# An antibody Fv against an OTU domain-containing protein

Target, an OTU domain-containing protein from Endopterygota: MKREVLKIQGLLVPHHVVPIKGDGSCLFRALSFLIFNSQKQAPLVRRQIVQLVASDWHSFGILSHDANGDNYRSSADYLEEMSQPYCYGGYCELKAAARIYNYRFEVFRSGELYADAGNHGRAVRRLRFTRDLSCGHFDAYVPA

Starting Fv, numbered sequentially along each chain: VH: QVQLVESGPGRVKPSQTLSLTCTVSGDSISSGDYAWNWIRQPAGKELEWIGRIYSSGSTNYNPSLKSRVTISVDRSKNEFSLTLNSVTAADTAVYFCGRSGKFGIFEYWGQGTLVTVSS VL: AIQMTQSPSTLSASVGDRVTITCRASQDIIKWVAWYQQKPGKAPKLLIYDSSFLRSGVPTRFSGSGSGTEFTLTISSLQPDDFASYYCQQYISQATFGRGTKVEIK

Backbone model:
Amino acid sequence: MKREVLKIQGLLVPHHVVPIKGDGSCLFRALSFLIFNSQKQAPLVRRQIVQLVASDWHSFGILSHDANGDNYRSSADYLEEMSQPYCYGGYCELKAAARIYNYRFEVFRSGELYADAGNHGRAVRRLRFTRDLSCGHFDAYVPA
Amino acid sequence: QVQLVESGPGRVKPSQTLSLTCTVSGDSISSGDYAWNWIRQPAGKELEWIGRIYSSGSTNYNPSLKSRVTISVDRSKNEFSLTLNSVTAADTAVYFCGRSGKFGIFEYWGQGTLVTVSS
Amino acid sequence: AIQMTQSPSTLSASVGDRVTITCRASQDIIKWVAWYQQKPGKAPKLLIYDSSFLRSGVPTRFSGSGSGTEFTLTISSLQPDDFASYYCQQYISQATFGRGTKVEIK
């Protein structure tokens, strides 16, 4: 099992990488694993996230991005497209997940905290983000 | 290594149409992984994103220019083009073509071409 | 559209100086800021993306930081090649640029 070191509050803390299949569902599979200890709930996780984002469009719309990287123009367009399993999720969907499931999600890139969502004091779940200038990929971390 | 080169007339009369072409080498614009952008810079002023086109033909334009702008792609020539209608002196600028990934970060730029709008 | 307010507009410095340039977004853009260097008559050159990630081939004296609405570009020890204009750019939505900071010889 691949092992990486994360910088957490100034300390180097080892974690195991839980590899996730690199397709449009990778964020939702990583979240499913971190929330339910199984990737099989990825479709449920997607549906719940997408419904929240669409229902609170004022809060989430600017964070939303389509396959081209453009913001979605309406909650209806978002709901229609992001419900499909081939659509990649990003920070918008991570932020929604933190609200739905009451976790704090911490995203690490190259071993350093890159982004986070959710209140301090909640149970922490950690994601691995690998990004080039073209696209990004999510895996899960578990403590080593 | 990808390279972009702008071409077109250096001078355009007011009310006419500005047309520029960007020739892409070292990569295919048909790959679908990138967006192909036009950005301009008037002398001594800030950079302004004009718009972009994907290999699919989908476009996204700066709202301030949208009524006058068309961006198109010629896959057989590995080129993409800018058309800007009804130009004025305010459209005088150096015009750059650029490649971006899924997000609007411009990793590769052409050398730029000066277009002067004058009678 | 998201406005990027860049300061200072002009900065006079000497070789060896530590230079800091600030960019403020009109709303929260997380970490989605890029920094470019532009020399007269040349195209902009990408230095930093995602607030703090250095593009391959860019000297390590360049660094970036910030999140939310406030971002900085720092040159730890200014070199002759660094006298240029610098621009920030957000990409949470349609690209907008700061007005630039000209770094010139003191």

All structures and binding effects described here were predicted by computation, not measured.

## The light-chain loops near target L63 and Y91

The first design combined heavy N60->K, light I30->M and light I92->T. Heavy N60 had hydrogen-bonded to target D70, light I30 had rested on target L63 and Y91, and the light I92 backbone had hydrogen-bonded to target H65 and N71. Against the starting Fv, predicted binding was far inferior. No reliable pose emerged, so no single edit could be blamed.

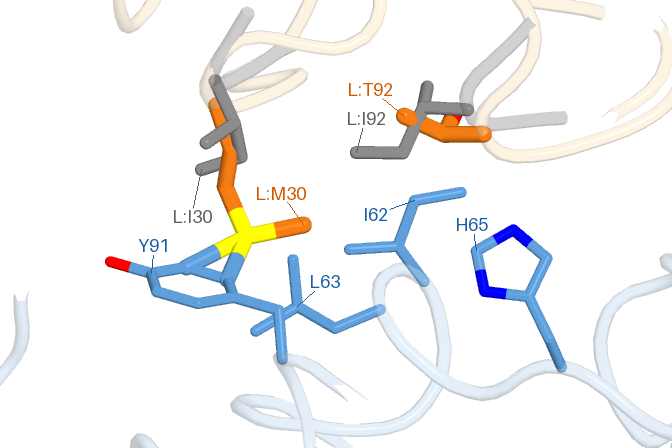
Light I92->T and I30->M near target I62, L63, H65 and Y91, with old side chains gray, new ones orange and target residues blue. Here and below, any dashes link polar atoms that lie close in one sampled model; only those that persist from model to model count as bonds in the text.

The next design carried light I30->D, F53->E and S93->Q. I30 had lain against target L63 and Y91, F53 against target R109 and Y114, and S93 had grazed target I62 and N71. Predicted engagement waned sharply, again without a dependable pose. Replacing two hydrophobic side chains with acids may have sacrificed their packing.

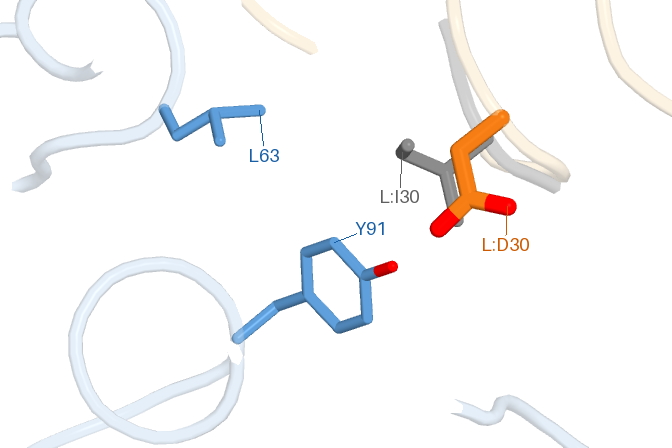
Light I30->D, laid onto the earlier design's pose, beside target L63 and Y91.

Light K31->R was paired with light I92->L. K31 had leaned on target Y114, while I92 had bonded to target H65 and N71 through its backbone. The pair appeared strongly beneficial to predicted binding, and this became the best design so far. R31 added a hydrogen bond to the target Y114 backbone, L92 gained packing on target I62 and L63, and light S93 now bonded to target N71. Leucine, branching farther from the backbone, probably reached the hydrophobic helix surface better, though either edit could have driven the gain.

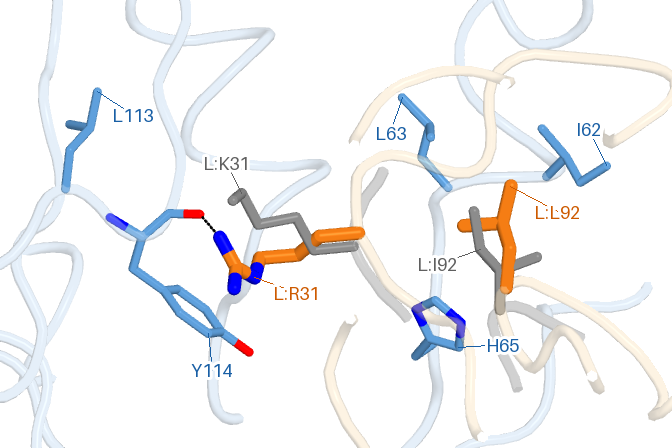
Light I92->L and K31->R with target I62, L63, H65, L113 and Y114.

## The target's H65–R73 loop and the strands near Y114

Heavy K102->R came with light R55->H and S93->N. Heavy K102 had brushed target A67–G69, L133 and S134, light R55 had lacked a stable contact, and light S93 had met target I62 and N71. The variant lost predicted affinity. Heavy R102 bonded to the target A67 backbone and light H55 skimmed target L133, but light N93 and L92 made no hydrogen bond to target N71. That loss may have outweighed the additions.

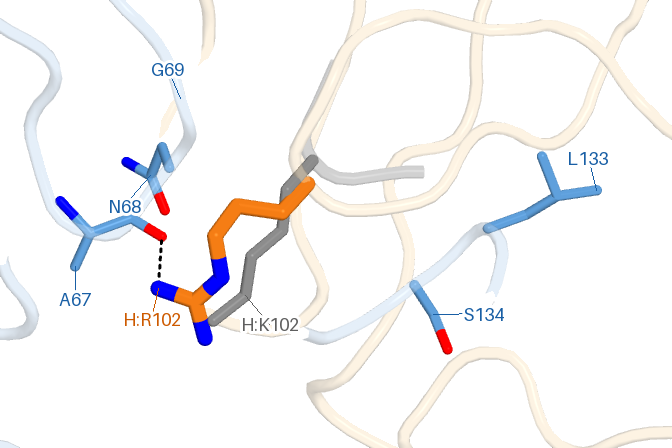
Heavy K102->R among target A67, N68, G69, L133 and S134.

Heavy Y54->D and light D50->S followed. Heavy Y54 had covered target N68 and hydrogen-bonded to target D70, while light D50 had formed a salt bridge with target R109 and a hydrogen bond with target Y114. Against the best design so far, computed binding was much inferior. Heavy D54 bonded to N68 instead of D70, and light S50 kept only its packing on Y114. An acid near D70 and the missing polar bond to Y114 were both plausible costs.

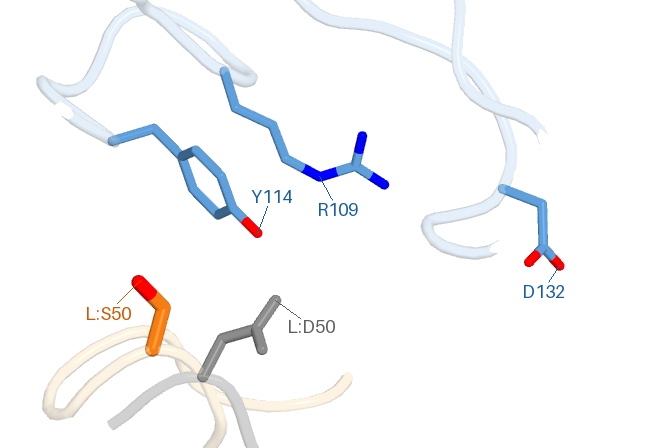
Light D50->S near target R109, Y114 and D132.

The next edits were light Y49->H and Y91->P. Framework residue Y49 had rested on target L133, and light Y91 had just reached target H65. Modelled engagement fell steeply. The pose shifted, H49 only grazed target R109, P91 held no contact, and light L92 lost its backbone bond to target N71. Proline may have distorted CDR-L3, and the smaller histidine no longer covered L133.

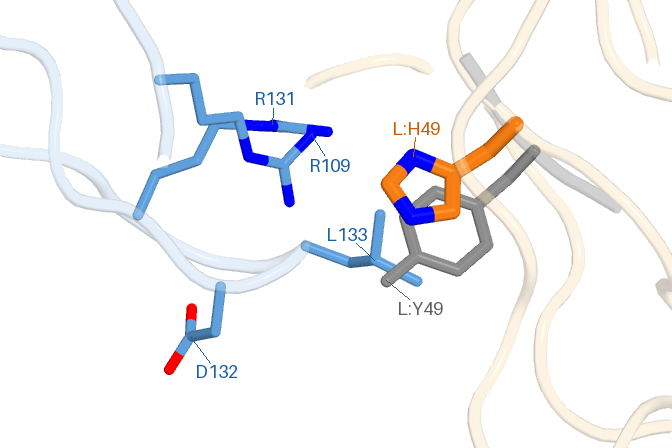
Light Y49->H with target R109, R131, D132 and L133.

Heavy N60->R was tried with light R31->K and L92->I, both reversions. Heavy N60 had bonded to target D70, light R31 to the target Y114 backbone, and light L92 had packed against target I62 and L63. The set appeared detrimental to predicted binding. Heavy R60 formed a salt bridge with D70, though close to positively charged target R73. Light K31 kept the backbone bond but lost its packing, I92 no longer reached L63, and S93 lost its contacts. The weaker light-chain packing was the likely cause.

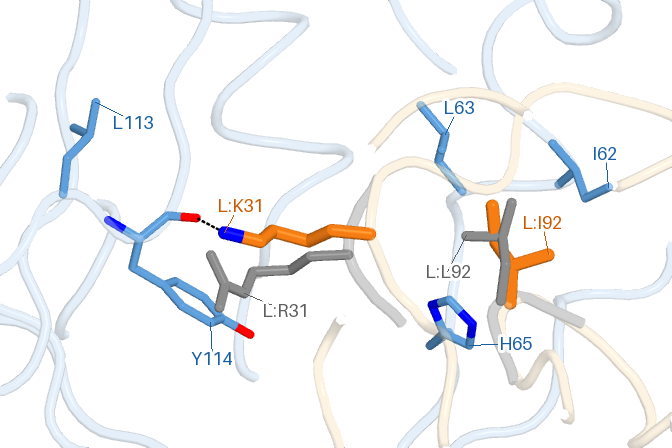
Light L92->I and R31->K with target I62, L63, H65, L113 and Y114.

## The light-chain surface from CDR-L1 to CDR-L3

Light I30->L was combined with light L92->K. I30 had sat against target Y91, and L92 against target I62 and L63. The variant lost much of its predicted affinity, and no trustworthy pose was found. A charged lysine probably suited that hydrophobic patch poorly, although the edit at light 30 could also have contributed.

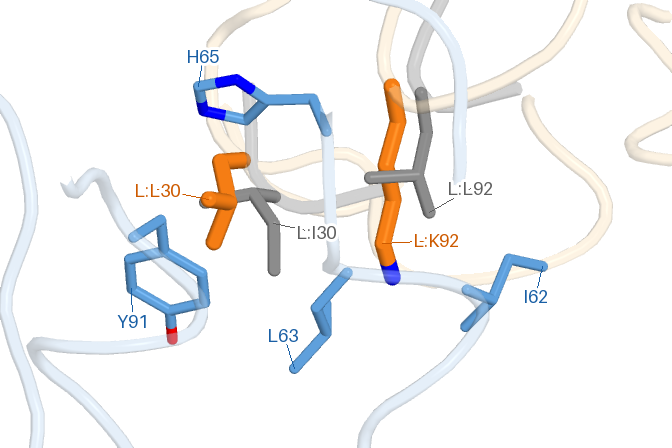
Light L92->K and I30->L near target I62, L63, H65 and Y91.

Another design carried light R31->Y and Y49->K. R31 had bonded to the target Y114 backbone, and Y49 had covered target L133. Predicted binding was inferior to that of the best design so far. Y31 lay against target Y114 and A115, and K49 formed a salt bridge with target D132. These apparently did not repay the lost L133 packing and the hydrogen bonds to Y114 lost at light 31 and 50.

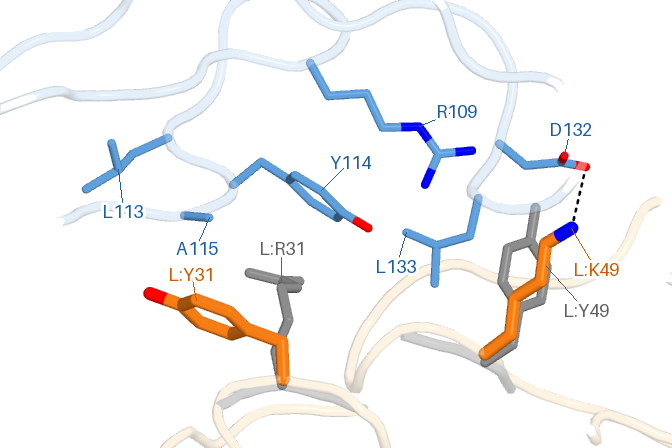
Light R31->Y and Y49->K with target R109, L113, Y114, A115, D132 and L133.

## CDR-H2 and CDR-L2

Heavy D33->K, heavy N60->R and light R55->Y came together. Only heavy N60 had held a steady contact, with target D70. Predicted engagement intensified, making this the best design so far. Heavy R60 formed a salt bridge with D70, bonded to the target N71 backbone and packed against target R73 despite their like charges. Heavy K33 and light Y55 made no lasting contact. Arginine was thus the likeliest contributor, and its earlier appearance had been accompanied by the light-chain reversions, but no variant isolated it.

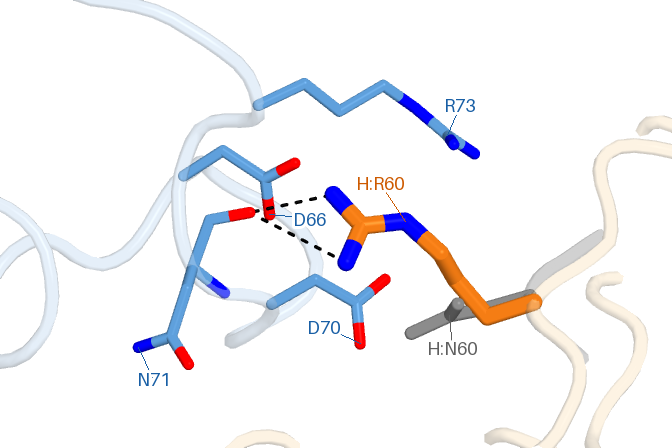
Heavy N60->R beside target D66, D70, N71 and R73.

The following design carried light W32->Y, D50->N and S51->A. W32 had leaned on target Y114, D50 had bonded to target R109 and Y114, and S51 had made no stable contact. The set appeared beneficial to computed binding and was carried forward as the best design so far. Y32 settled against target H65, and N50 gave up the salt bridge but bonded to the Y114 backbone. A51 stayed out of contact, while light Y49 gained a hydrogen bond to target D132 and light F53 reached target E112. A polar bond to Y114, which serine had lacked, may have mattered more at light 50 than charge.

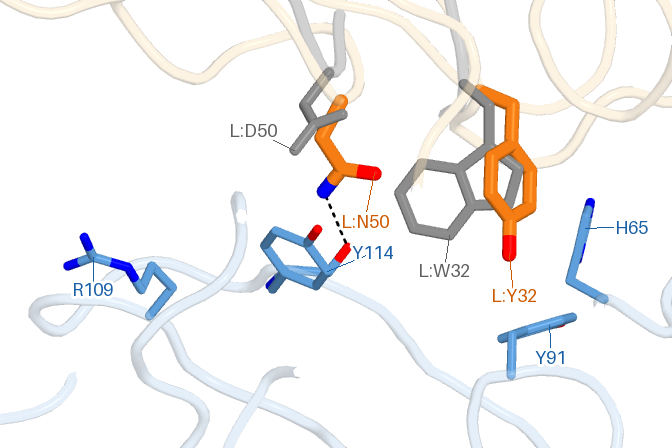
Light D50->N and W32->Y with target H65, Y91, R109 and Y114.

Heavy Y54->F joined light I30->F and F53->W. Heavy Y54 had touched target N68 and D70, light I30 target Y91, and light F53 target R109 and E112–Y114. The variant roughly kept its predicted affinity and was not adopted. Heavy F54, lacking a hydroxyl, lost the D70 bond. Light F30 spread across target L63, Y91 and K95, while light W53 missed L113. Gains and losses may have cancelled.

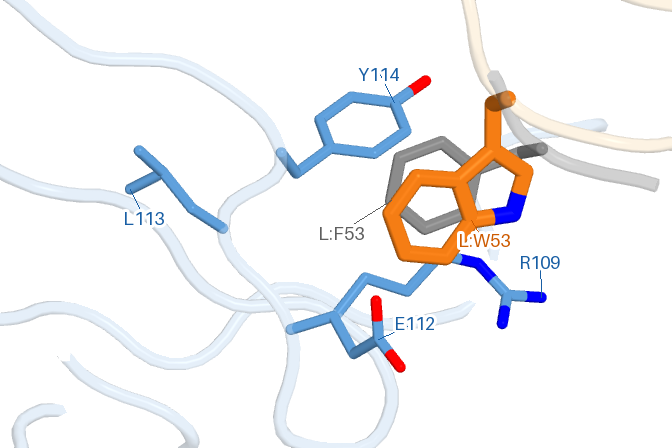
Light F53->W against target R109, E112, L113 and Y114.

## CDR-L3 and the neighboring framework

Light Y91->F, S93->N and Q94->D were made together. Light Y91 had grazed target H65, S93 had grazed target N71, and Q94 had held no contact. Against the best design so far, predicted binding was far inferior. F91 still skimmed H65 and N93 met target I62, but D94 sat near the like charge of target D70. Light Y49 also lost target D132, and light Y55 lost a contact it had acquired with target L133. Repulsion between the acids was a plausible cause.

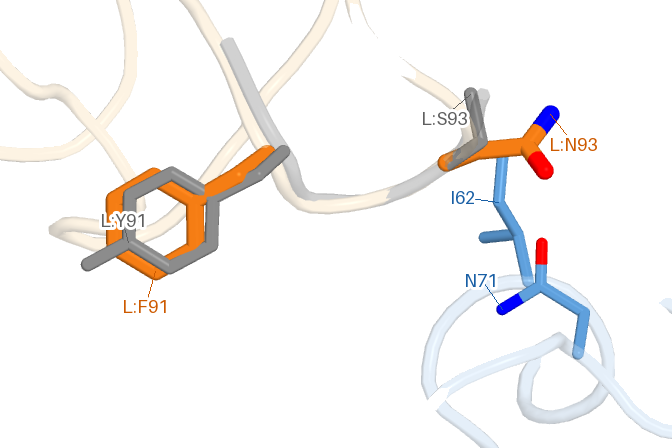
Light S93->N and Y91->F near target I62 and N71.

Heavy Y54->F was next paired with light Y49->D. Heavy Y54 had bonded to target D70, and light Y49 had bonded to target D132 and covered target L133. Modelled engagement waned. Both hydrogen bonds disappeared, and light Y55 left L133, although heavy F54 still met target N68 and light D49 still met L133. Since F54 had been tolerated in another combination, suspicion fell on the small acid near D132.

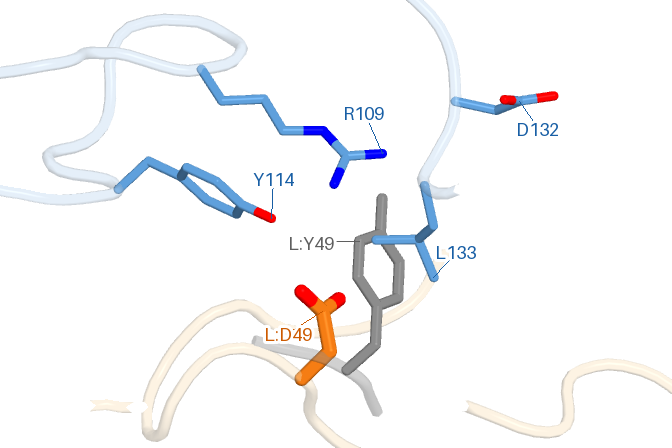
Light Y49->D with target R109, Y114, D132 and L133.

Heavy I105->M was combined with light Y49->F. Heavy I105 had brushed target L133, and light Y49 had engaged target D132 and L133. The pair appeared largely inconsequential for predicted binding and was not kept. Heavy M105 remained marginal, light F49 retained L133 but lost D132, and heavy F103 gained packing on L133. This suggested that the six-membered ring mattered more than its hydroxyl.

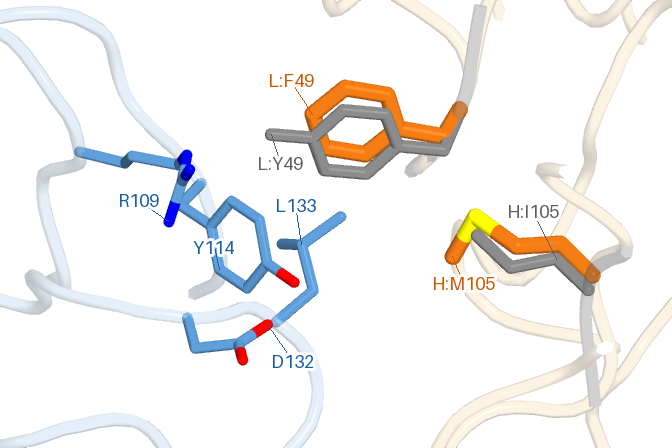
Light Y49->F and heavy I105->M with target R109, Y114, D132 and L133.

## What the target wants from a binder

The best design overall carried heavy D33->K and N60->R with light K31->R, W32->Y, D50->N, S51->A, R55->Y and I92->L. It was predicted to bind far better than the starting Fv, with a confidently modelled interface.

Its sequence: VH: QVQLVESGPGRVKPSQTLSLTCTVSGDSISSGKYAWNWIRQPAGKELEWIGRIYSSGSTRYNPSLKSRVTISVDRSKNEFSLTLNSVTAADTAVYFCGRSGKFGIFEYWGQGTLVTVSS VL: AIQMTQSPSTLSASVGDRVTITCRASQDIIRYVAWYQQKPGKAPKLLIYNASFLYSGVPTRFSGSGSGTEFTLTISSLQPDDFASYYCQQYLSQATFGRGTKVEIK

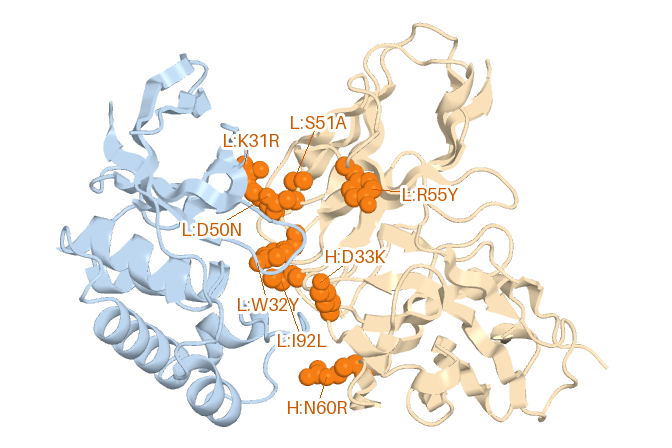
The whole final complex, with the target pale blue, the binder pale orange and side chains that differ from the start as orange spheres.

The predictions favored positive and hydrogen-bonding groups around target D70, supplied by heavy R52, R60 and Y54. They favored leucine at light 92, packing on target I62 and L63 while its backbone bonded to target H65 and N71. Light I30 met target Y91, and light Y32 met H65. Phenylalanine was tolerated at light 30, whereas designs containing methionine, leucine or aspartate there lost a reliable pose.

Along the target's R109–Y114 stretch, the predictions favored an aromatic at light 53 and asparagine at light 50, with arginine retained at light 31. Target L133 suited tyrosine or phenylalanine at light 49, supported by light Y55.

The predictions disfavored added acids near target D70 or D132, polar side chains at light 30, 53 or 92, and changes at light 91 or 93. These preferences remained inferences, because every design combined several edits.